Client: My target is a bacterial ribbon-helix-helix protein of the CopG family. Its sequence is: MRSRTNQIIIRLSDEELADLNEKVSRVRGSRERFIRQCISGAAIREAPSVDVPKLIYEVRRVGASLNRILIIANAKGLLEVPELRRAMERNRELEVRIVDAYTKD

My starting design is an 87-residue minibinder: SDLEKMNPEELKDEFDKLMFKSLVLAFGFRHPAKETKNSKKKKVLLEAFEILMKNFNKEKVEELKKKFGKGKYAQELFKKAEEYLNQ

Computed backbone of the complex, before any changes:
């Protein structure tokens, strides 16, 4: 009895198929195995990729540090630091935009 | 660290360090965007760059350059920032 009994059909452009076949040629195994690995998300990275999650992490760290400075500045009565508030707003805007991009995939 | 013990000038210096890091991160998004073939990811990376660059103008870049502009990496970074802001 076969362990994999489900089938799907995907239509690809000529360029998409060529790209898929080129990527499969870089790994050992079948095209189906490559596709299953992409679905699992456990072991697949695109060669020459940007490490966007690492960049997002660093943006979040800057945001946390800005927030700490704002809290301390407010506690010391250093109100109305508009440059600091704008920097925090930009970090929040960036996080929202990146989350939208990754969830809309 | 000891942010609670800092005077206003020291807090400003800490803020400026974070702004310099933000400038580094902005170009950390821009450079890979030019080499990314996926148009959706390219657009996101360029948007991230542009969002972070909204924190900077010629005056702010000049201020940061005086504090952090030593070394070849920093000089190249500030040159790119100046070129972008002069467009």

Where does it sit?

Consultant: Along a largely helical face, where the target's Leu55, Val59, Val62, Leu66, Ile69, Ile72, Leu84 and Leu94 offer hydrophobic surface, bordered by charged residues such as Glu58, Glu83, Arg90 and Arg97. The binder covers it mainly with its opening loop and first two helices. All structures and binding effects here come from computer prediction, not laboratory measurement. Each mutant is compared with the template, the best design up to that point.

Client: Can I order p.Pro32Ala without worrying about losing binding?

Consultant: Yes, binding is predicted to improve. Pro32, in the binder's first helix, has no stable contact with the target, whereas alanine rests against the target's Val50. Binder Met19 also reaches target Leu66. Alanine suits a helix better than proline, which may let this stretch settle onto the target. This mutant becomes the template.

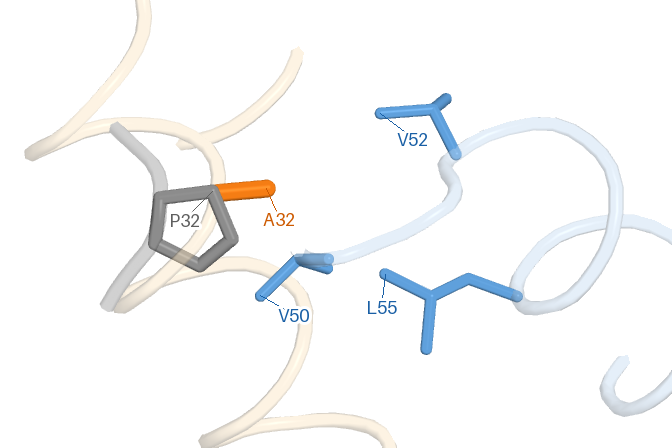
The p.Pro32Ala site with target Val50, Val52 and Leu55, showing the old side chain in gray, the new in orange and target residues in blue. Only one of the repeated predictions is pictured each time, with dashes for its possible hydrogen bonds; the description keeps to bonds found in a majority of the models.

Client: Before I put p.Met6Lys/p.Glu35Gln/p.Lys54Ala on the order sheet, does it hurt binding?

Consultant: No, it's predicted to be essentially neutral. Loop position 6 keeps its backbone hydrogen bond to target Lys76, position 35 trades a faint touch on target Val50 for one on Ser49, and position 54 still lies against target Arg90. The template stays.

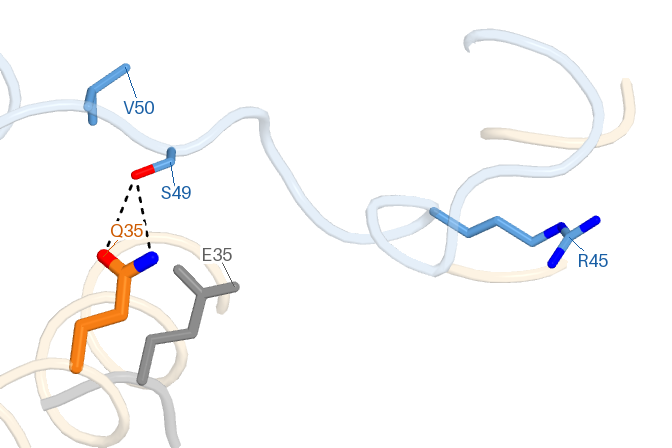
The p.Glu35Gln mutation with target Arg45, Ser49 and Val50.

Client: Say what p.Glu35Gln alone does to the interaction.

Consultant: Nothing notable; the modelled interaction holds. Glu35, in the first helix, only grazes target Val50, while glutamine hydrogen-bonds to the backbone of target Pro48 and Val50. Those bonds may merely replace bonds to water, so the template is unchanged.

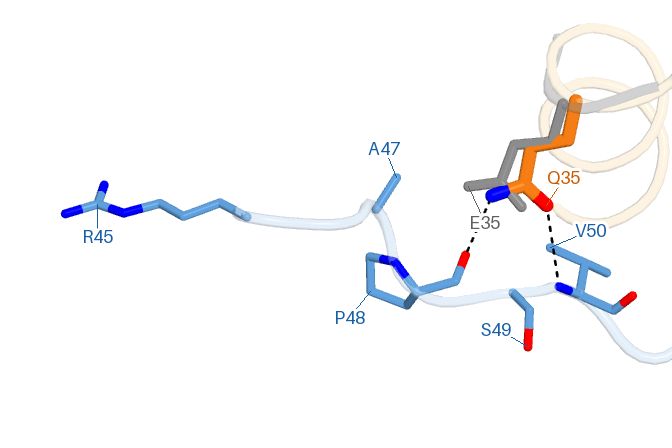
The p.Glu35Gln mutation beside target Pro48, Ser49 and Val50.

Client: Could you estimate whether p.Lys54Ala alone strengthens, weakens or preserves binding?

Consultant: Preserves it, by this prediction. Both side chains sit against target Arg90 from the second helix. Elsewhere, binder Ser1 gains a hydrogen bond to target Arg68, and binder Lys21 no longer lies near the like-charged target Arg61. None of this is enough to replace the template.

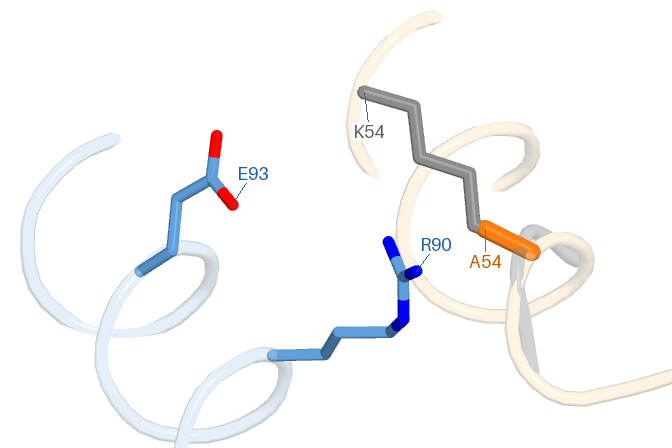
The p.Lys54Ala mutation with target Arg90 and Glu93.

Client: Can I order p.Ser22Trp/p.Leu25Arg/p.Gly28Met without losing binding?

Consultant: No, predicted binding drops sharply. All three first-helix residues grow. Ser22 only brushes target Val62 and Asn91, but tryptophan spreads across Val59, Val62, Leu66, Ala87 and Asn91. Arg25 forms a salt bridge with target Glu58, which Leu25 simply leans on, and Met28 presses on target Leu55. The binder shifts, and its Lys21 and Met19 lose Glu58 and Ala87 respectively. Crowding is a plausible cause, though no single mutation can be blamed.

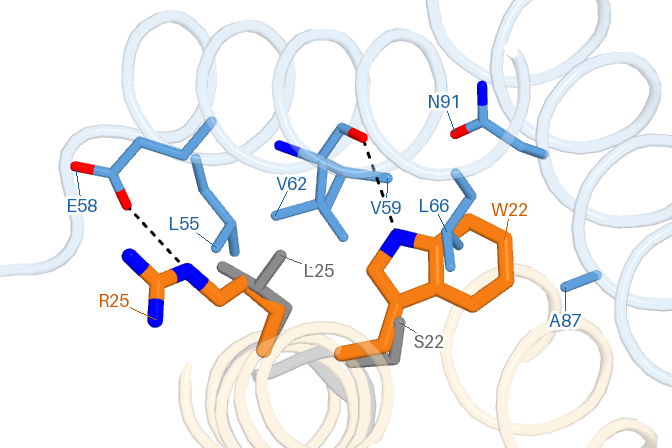
The p.Ser22Trp and p.Leu25Arg mutations among target Glu58, Val59, Val62 and Asn91.

Client: Does p.Ile51Phe hurt binding?

Consultant: Yes, binding is expected to suffer. Phenylalanine meets the same target residues as isoleucine in the second helix: Arg90, Glu93 and Leu94. But binder Glu47 loses its salt bridge to target Arg97, binder Phe29 leaves Leu94, and binder Met19 leaves Leu66. The larger ring may prop the surfaces apart.

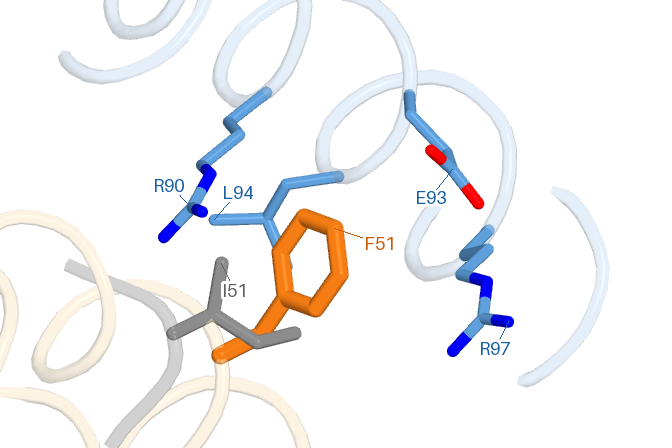
The p.Ile51Phe mutation with target Arg90, Glu93, Leu94 and Arg97.

Client: Say what p.Glu35Lys does to the interaction.

Consultant: Nothing notable is predicted. Lysine lies more fully against target Val50 than glutamate does. With negative, neutral and positive side chains faring alike, charge seems unimportant here. The template stays.

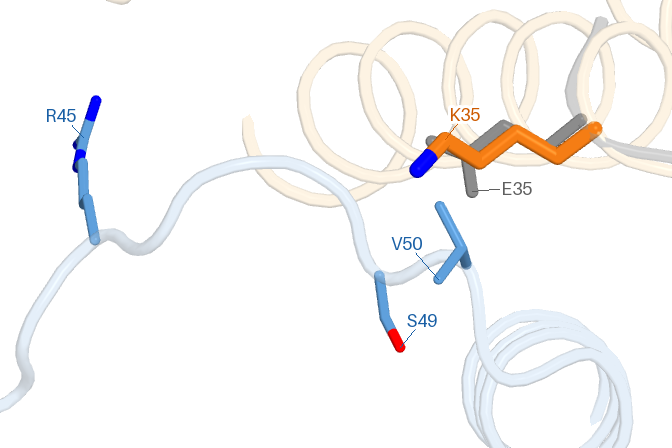
The p.Glu35Lys mutation with target Arg45, Ser49 and Val50.

Client: What's your best estimate for p.Pro8Gly/p.Ser22Asn/p.Lys54Ala: stronger, weaker or unchanged?

Consultant: Stronger, by this prediction. Asn22 hydrogen-bonds to target Asn91, which serine hardly reaches. Gly8 gives up most of proline's contact with target Leu78, and Ala54 stays against Arg90. Binder Leu11 and Leu18 pick up target Ile69 and Val62 respectively, while binder Met19 loses Leu66. Pairing two amides is an appealing explanation, but only p.Lys54Ala has appeared alone, so the credit remains shared. All three mutations join p.Pro32Ala in the template.

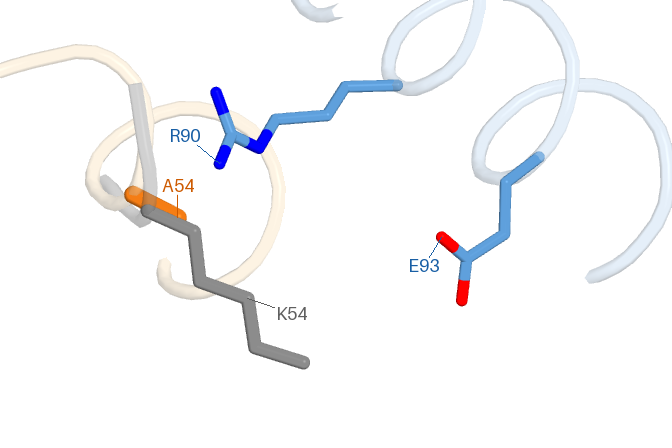
The p.Lys54Ala mutation beside target Arg90 and Glu93.

Client: Can I safely order p.Glu83Asp?

Consultant: Yes, predicted binding holds steady. This is the binder's own Glu83, in its fourth helix, and neither it nor the shorter aspartate engages the target. The template stays.

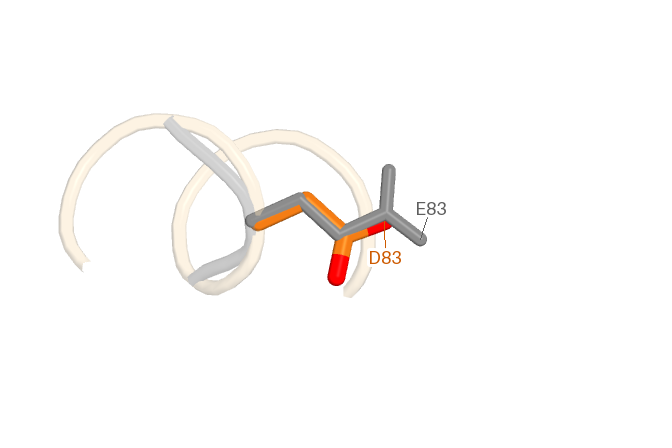
The p.Glu83Asp mutation, with no target residue near enough to draw.

Client: Before I list p.Leu25Ile/p.Lys42Arg/p.Glu76Ser, tell me: does it hurt binding?

Consultant: No, it's essentially neutral in the prediction. Isoleucine keeps leucine's contacts with target Glu58 and Val59. Binder positions 42 and 76, in the second and fourth helices, make no lasting contact before or after. Nothing carries forward.

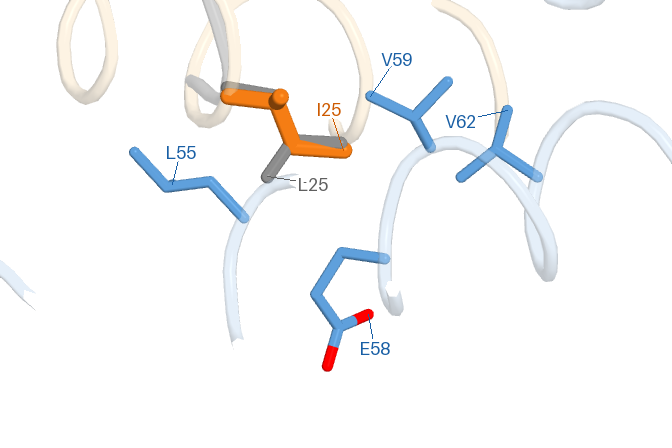
The p.Leu25Ile mutation with target Leu55, Glu58, Val59 and Val62.

Client: What does p.His31Gln do to the interaction?

Consultant: The modelled interaction holds. Either residue rests on target Val50 from the first helix, so the ring seems dispensable. Binder Glu35 adds contact with target Ser49 and a hydrogen bond to the Val50 backbone, without displacing the template.

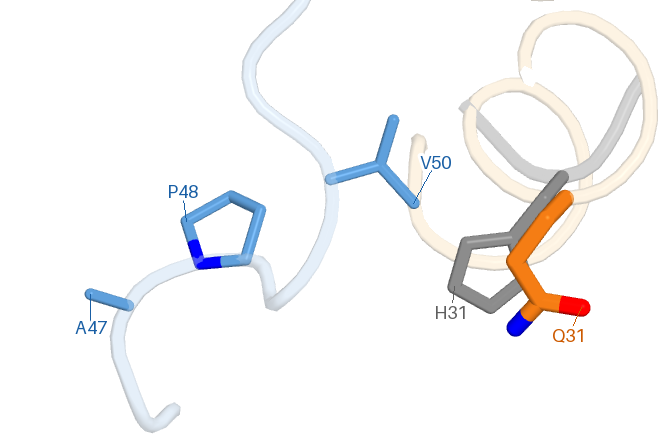
The p.His31Gln mutation with target Ala47, Pro48 and Val50.

Client: Would you expect p.Ala48Ser to strengthen, weaken or preserve binding?

Consultant: Preserve it, by this estimate. Alanine and serine both sit against target Leu94 from the second helix. Serine is polar, but probably small enough to fit. The template keeps alanine.

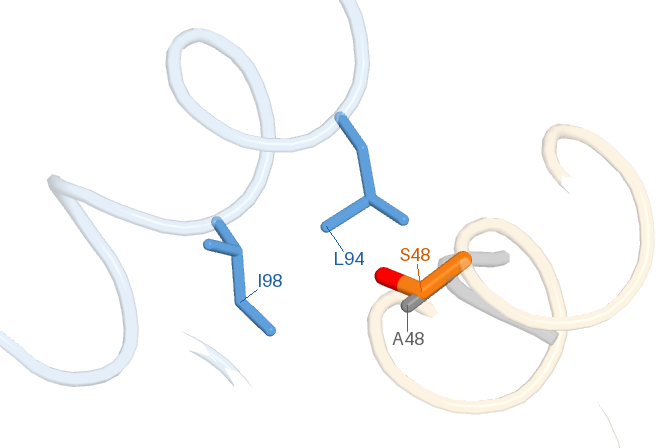
The p.Ala48Ser mutation with target Leu94 and Ile98.

Client: Can I order p.Glu35Gln on this template without losing binding?

Consultant: Yes, binding is expected to hold steady. Glutamine again replaces a glancing contact with hydrogen bonds to the backbone of target Pro48 and Val50, while binder Leu11 slips off target Ile69. With no net benefit, the template stays.

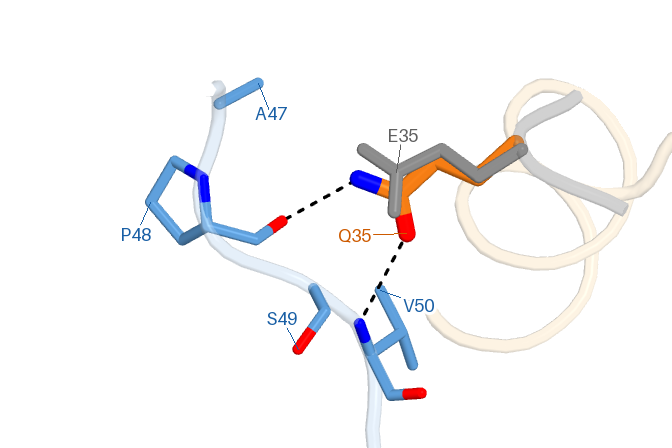
The p.Glu35Gln mutation near target Ala47, Pro48, Ser49 and Val50.

Client: Before p.Lys21Val/p.Asn22Ile/p.Asn55Met goes on the sheet, does it hurt binding?

Consultant: Yes, predicted binding suffers badly. Val21 keeps target Val62 but cannot make lysine's salt bridge with Glu58. Ile22 meets Val62 instead of hydrogen-bonding to Asn91. In the second helix, Met55 lies against target Ala87, Arg90 and Asn91 but lacks asparagine's hydrogen bond to Arg90. Binder Leu11 and Met19 also lose Ile69 and Ala87 respectively. Hydrophobic contact apparently cannot replace these polar partnerships, though their individual shares are unknown.

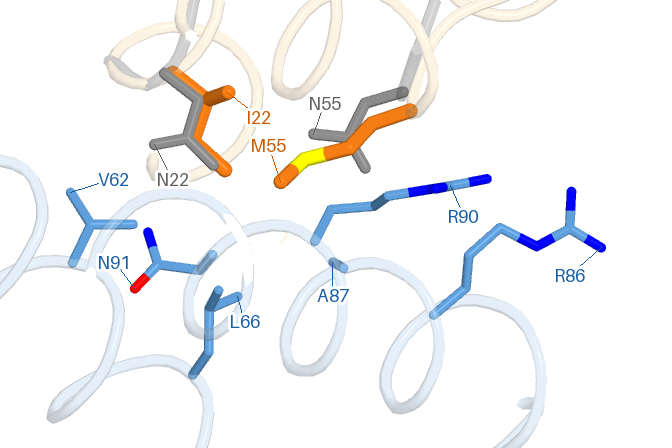
The p.Asn55Met and p.Asn22Ile mutations with target Val62, Ala87, Arg90 and Asn91.

Client: Say what p.Met6Lys does on its own.

Consultant: Nothing notable, according to the prediction. This loop residue holds target Lys76 through a backbone hydrogen bond, which lysine supplies as well as methionine. The template keeps methionine.

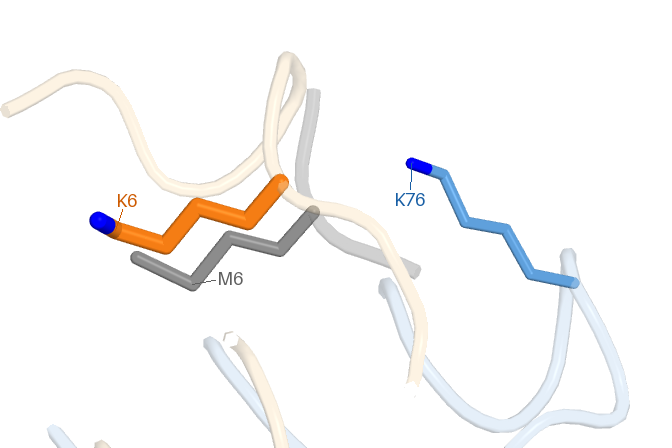
The p.Met6Lys mutation with target Lys76.

Client: Could you estimate how p.Glu4Pro/p.Glu47Ile/p.Ala54Tyr affects binding?

Consultant: It weakens it, by this prediction. In the opening loop, Pro4 keeps target Ile72 but loses the backbone hydrogen bond to Lys76. Ile47 hardly reaches target Arg97, glutamate's salt-bridge partner, and Tyr54 stays against Arg90. Binder Leu11 trades target Ile69 for Lys76, and binder Lys12 meets target Glu80. The lost polar bonds are plausible causes, but the mutations can't be separated.

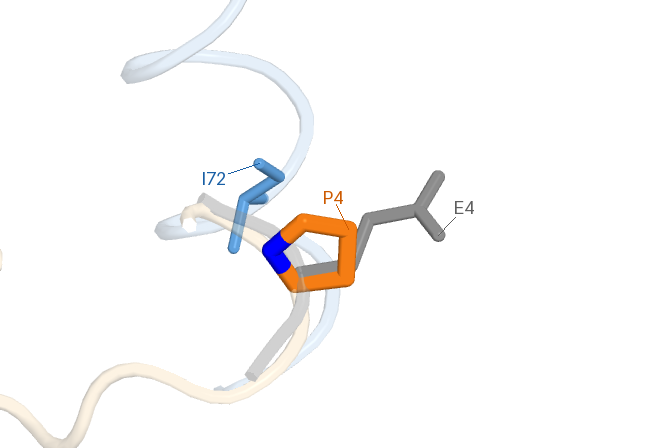
The p.Glu4Pro mutation with target Ile72.

Client: Can I order p.Lys60Tyr without worrying?

Consultant: No, binding is predicted to drop. Lys60, in the binder's third helix, forms a salt bridge with target Glu83, while tyrosine finds no stable partner. Binder Phe15 gains target Ala87 and binder Leu11 loses Ile69. Since Ile69 is also lost in a neutral mutant, the missing charge pair is the likelier cause.

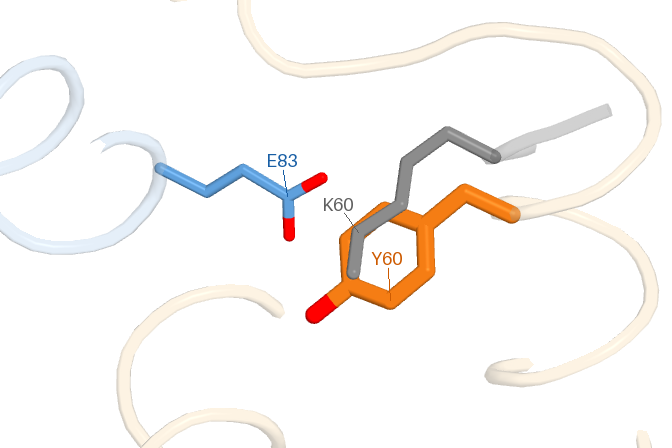
The p.Lys60Tyr mutation with target Glu83.

Client: Does p.Leu25Ile alone hurt binding?

Consultant: No, it's predicted to be essentially neutral. Both residues cover target Glu58 and Val59, suggesting that a medium-sized hydrophobic side chain works with either branching. The template stays.

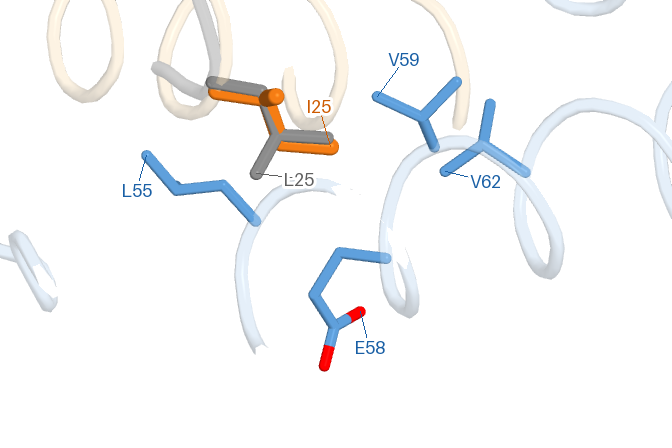
The p.Leu25Ile mutation beside target Glu58 and Val59.

Client: Say what p.Val24Ala/p.Leu25Ile/p.Glu62Ala does to the interaction.

Consultant: Nothing notable; the computed interaction holds. Binder positions 24 and 62, in the first and third helices, have no firm target contact either way. Ile25 keeps target Glu58 but loses Val59, while binder Phe15 gains target Ala87. The template is unchanged.

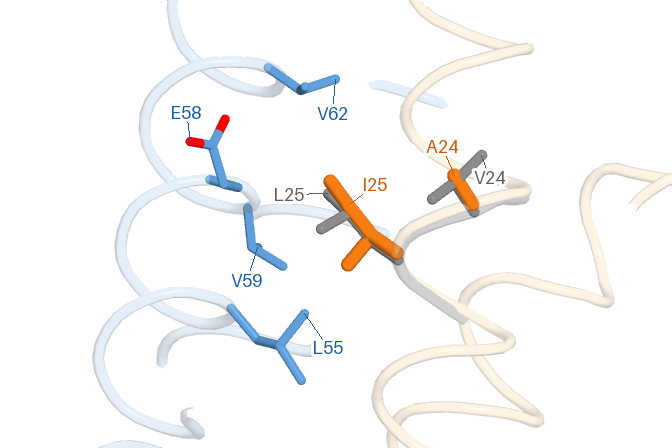
The p.Leu25Ile and p.Val24Ala mutations with target Leu55, Glu58, Val59 and Val62.

Client: Which design comes out best overall?

Consultant: The one carrying p.Pro8Gly/p.Ser22Asn/p.Pro32Ala/p.Lys54Ala. It is predicted to bind far better than the starting design, with a confidently modelled interface. Its sequence is: SDLEKMNGEELKDEFDKLMFKNLVLAFGFRHAAKETKNSKKKKVLLEAFEILMANFNKEKVEELKKKFGKGKYAQELFKKAEEYLNQ

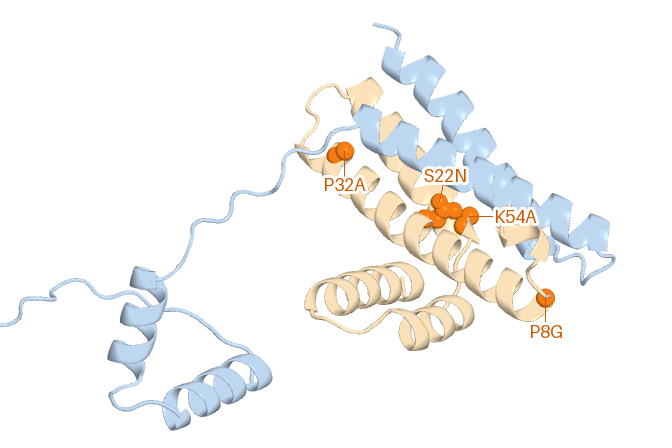
The final complex, with the target pale blue, the binder pale orange and the side chains that differ from the start as orange spheres.

Client: So what does this target want from a binder?

Consultant: The predictions favor a close-fitting hydrophobic strip. Binder Leu3 and Leu11 cover target Ile69 and Ile72; Phe15 and Leu18 cover Leu66; leucine or isoleucine at 25 lies by Glu58 and Val59; and Phe29, a small residue at 48, Ile51 and Leu52 surround Leu94. Binder Val44 and Leu45 extend the strip to target Ile98 and Tyr102. At position 32, beside target Val50, alanine is favored over proline.

They also favor matched polar partners: binder Lys21, Glu47 and Lys60 opposite target Glu58, Arg97 and Glu83, binder Asn22 and Asn55 bonding to target Asn91 and Arg90, and the opening loop's backbone holding target Lys76. Of these side chains, only Lys60 is tested alone. Binder positions 6, 31 and 35 tolerate the substitutions tried, as does 54 from lysine to alanine.

The predictions argue against phenylalanine at 51, enlarging 22, 25 and 28 together, and exchanging the polar partners for hydrophobic residues, even where the replacement touches more of the target.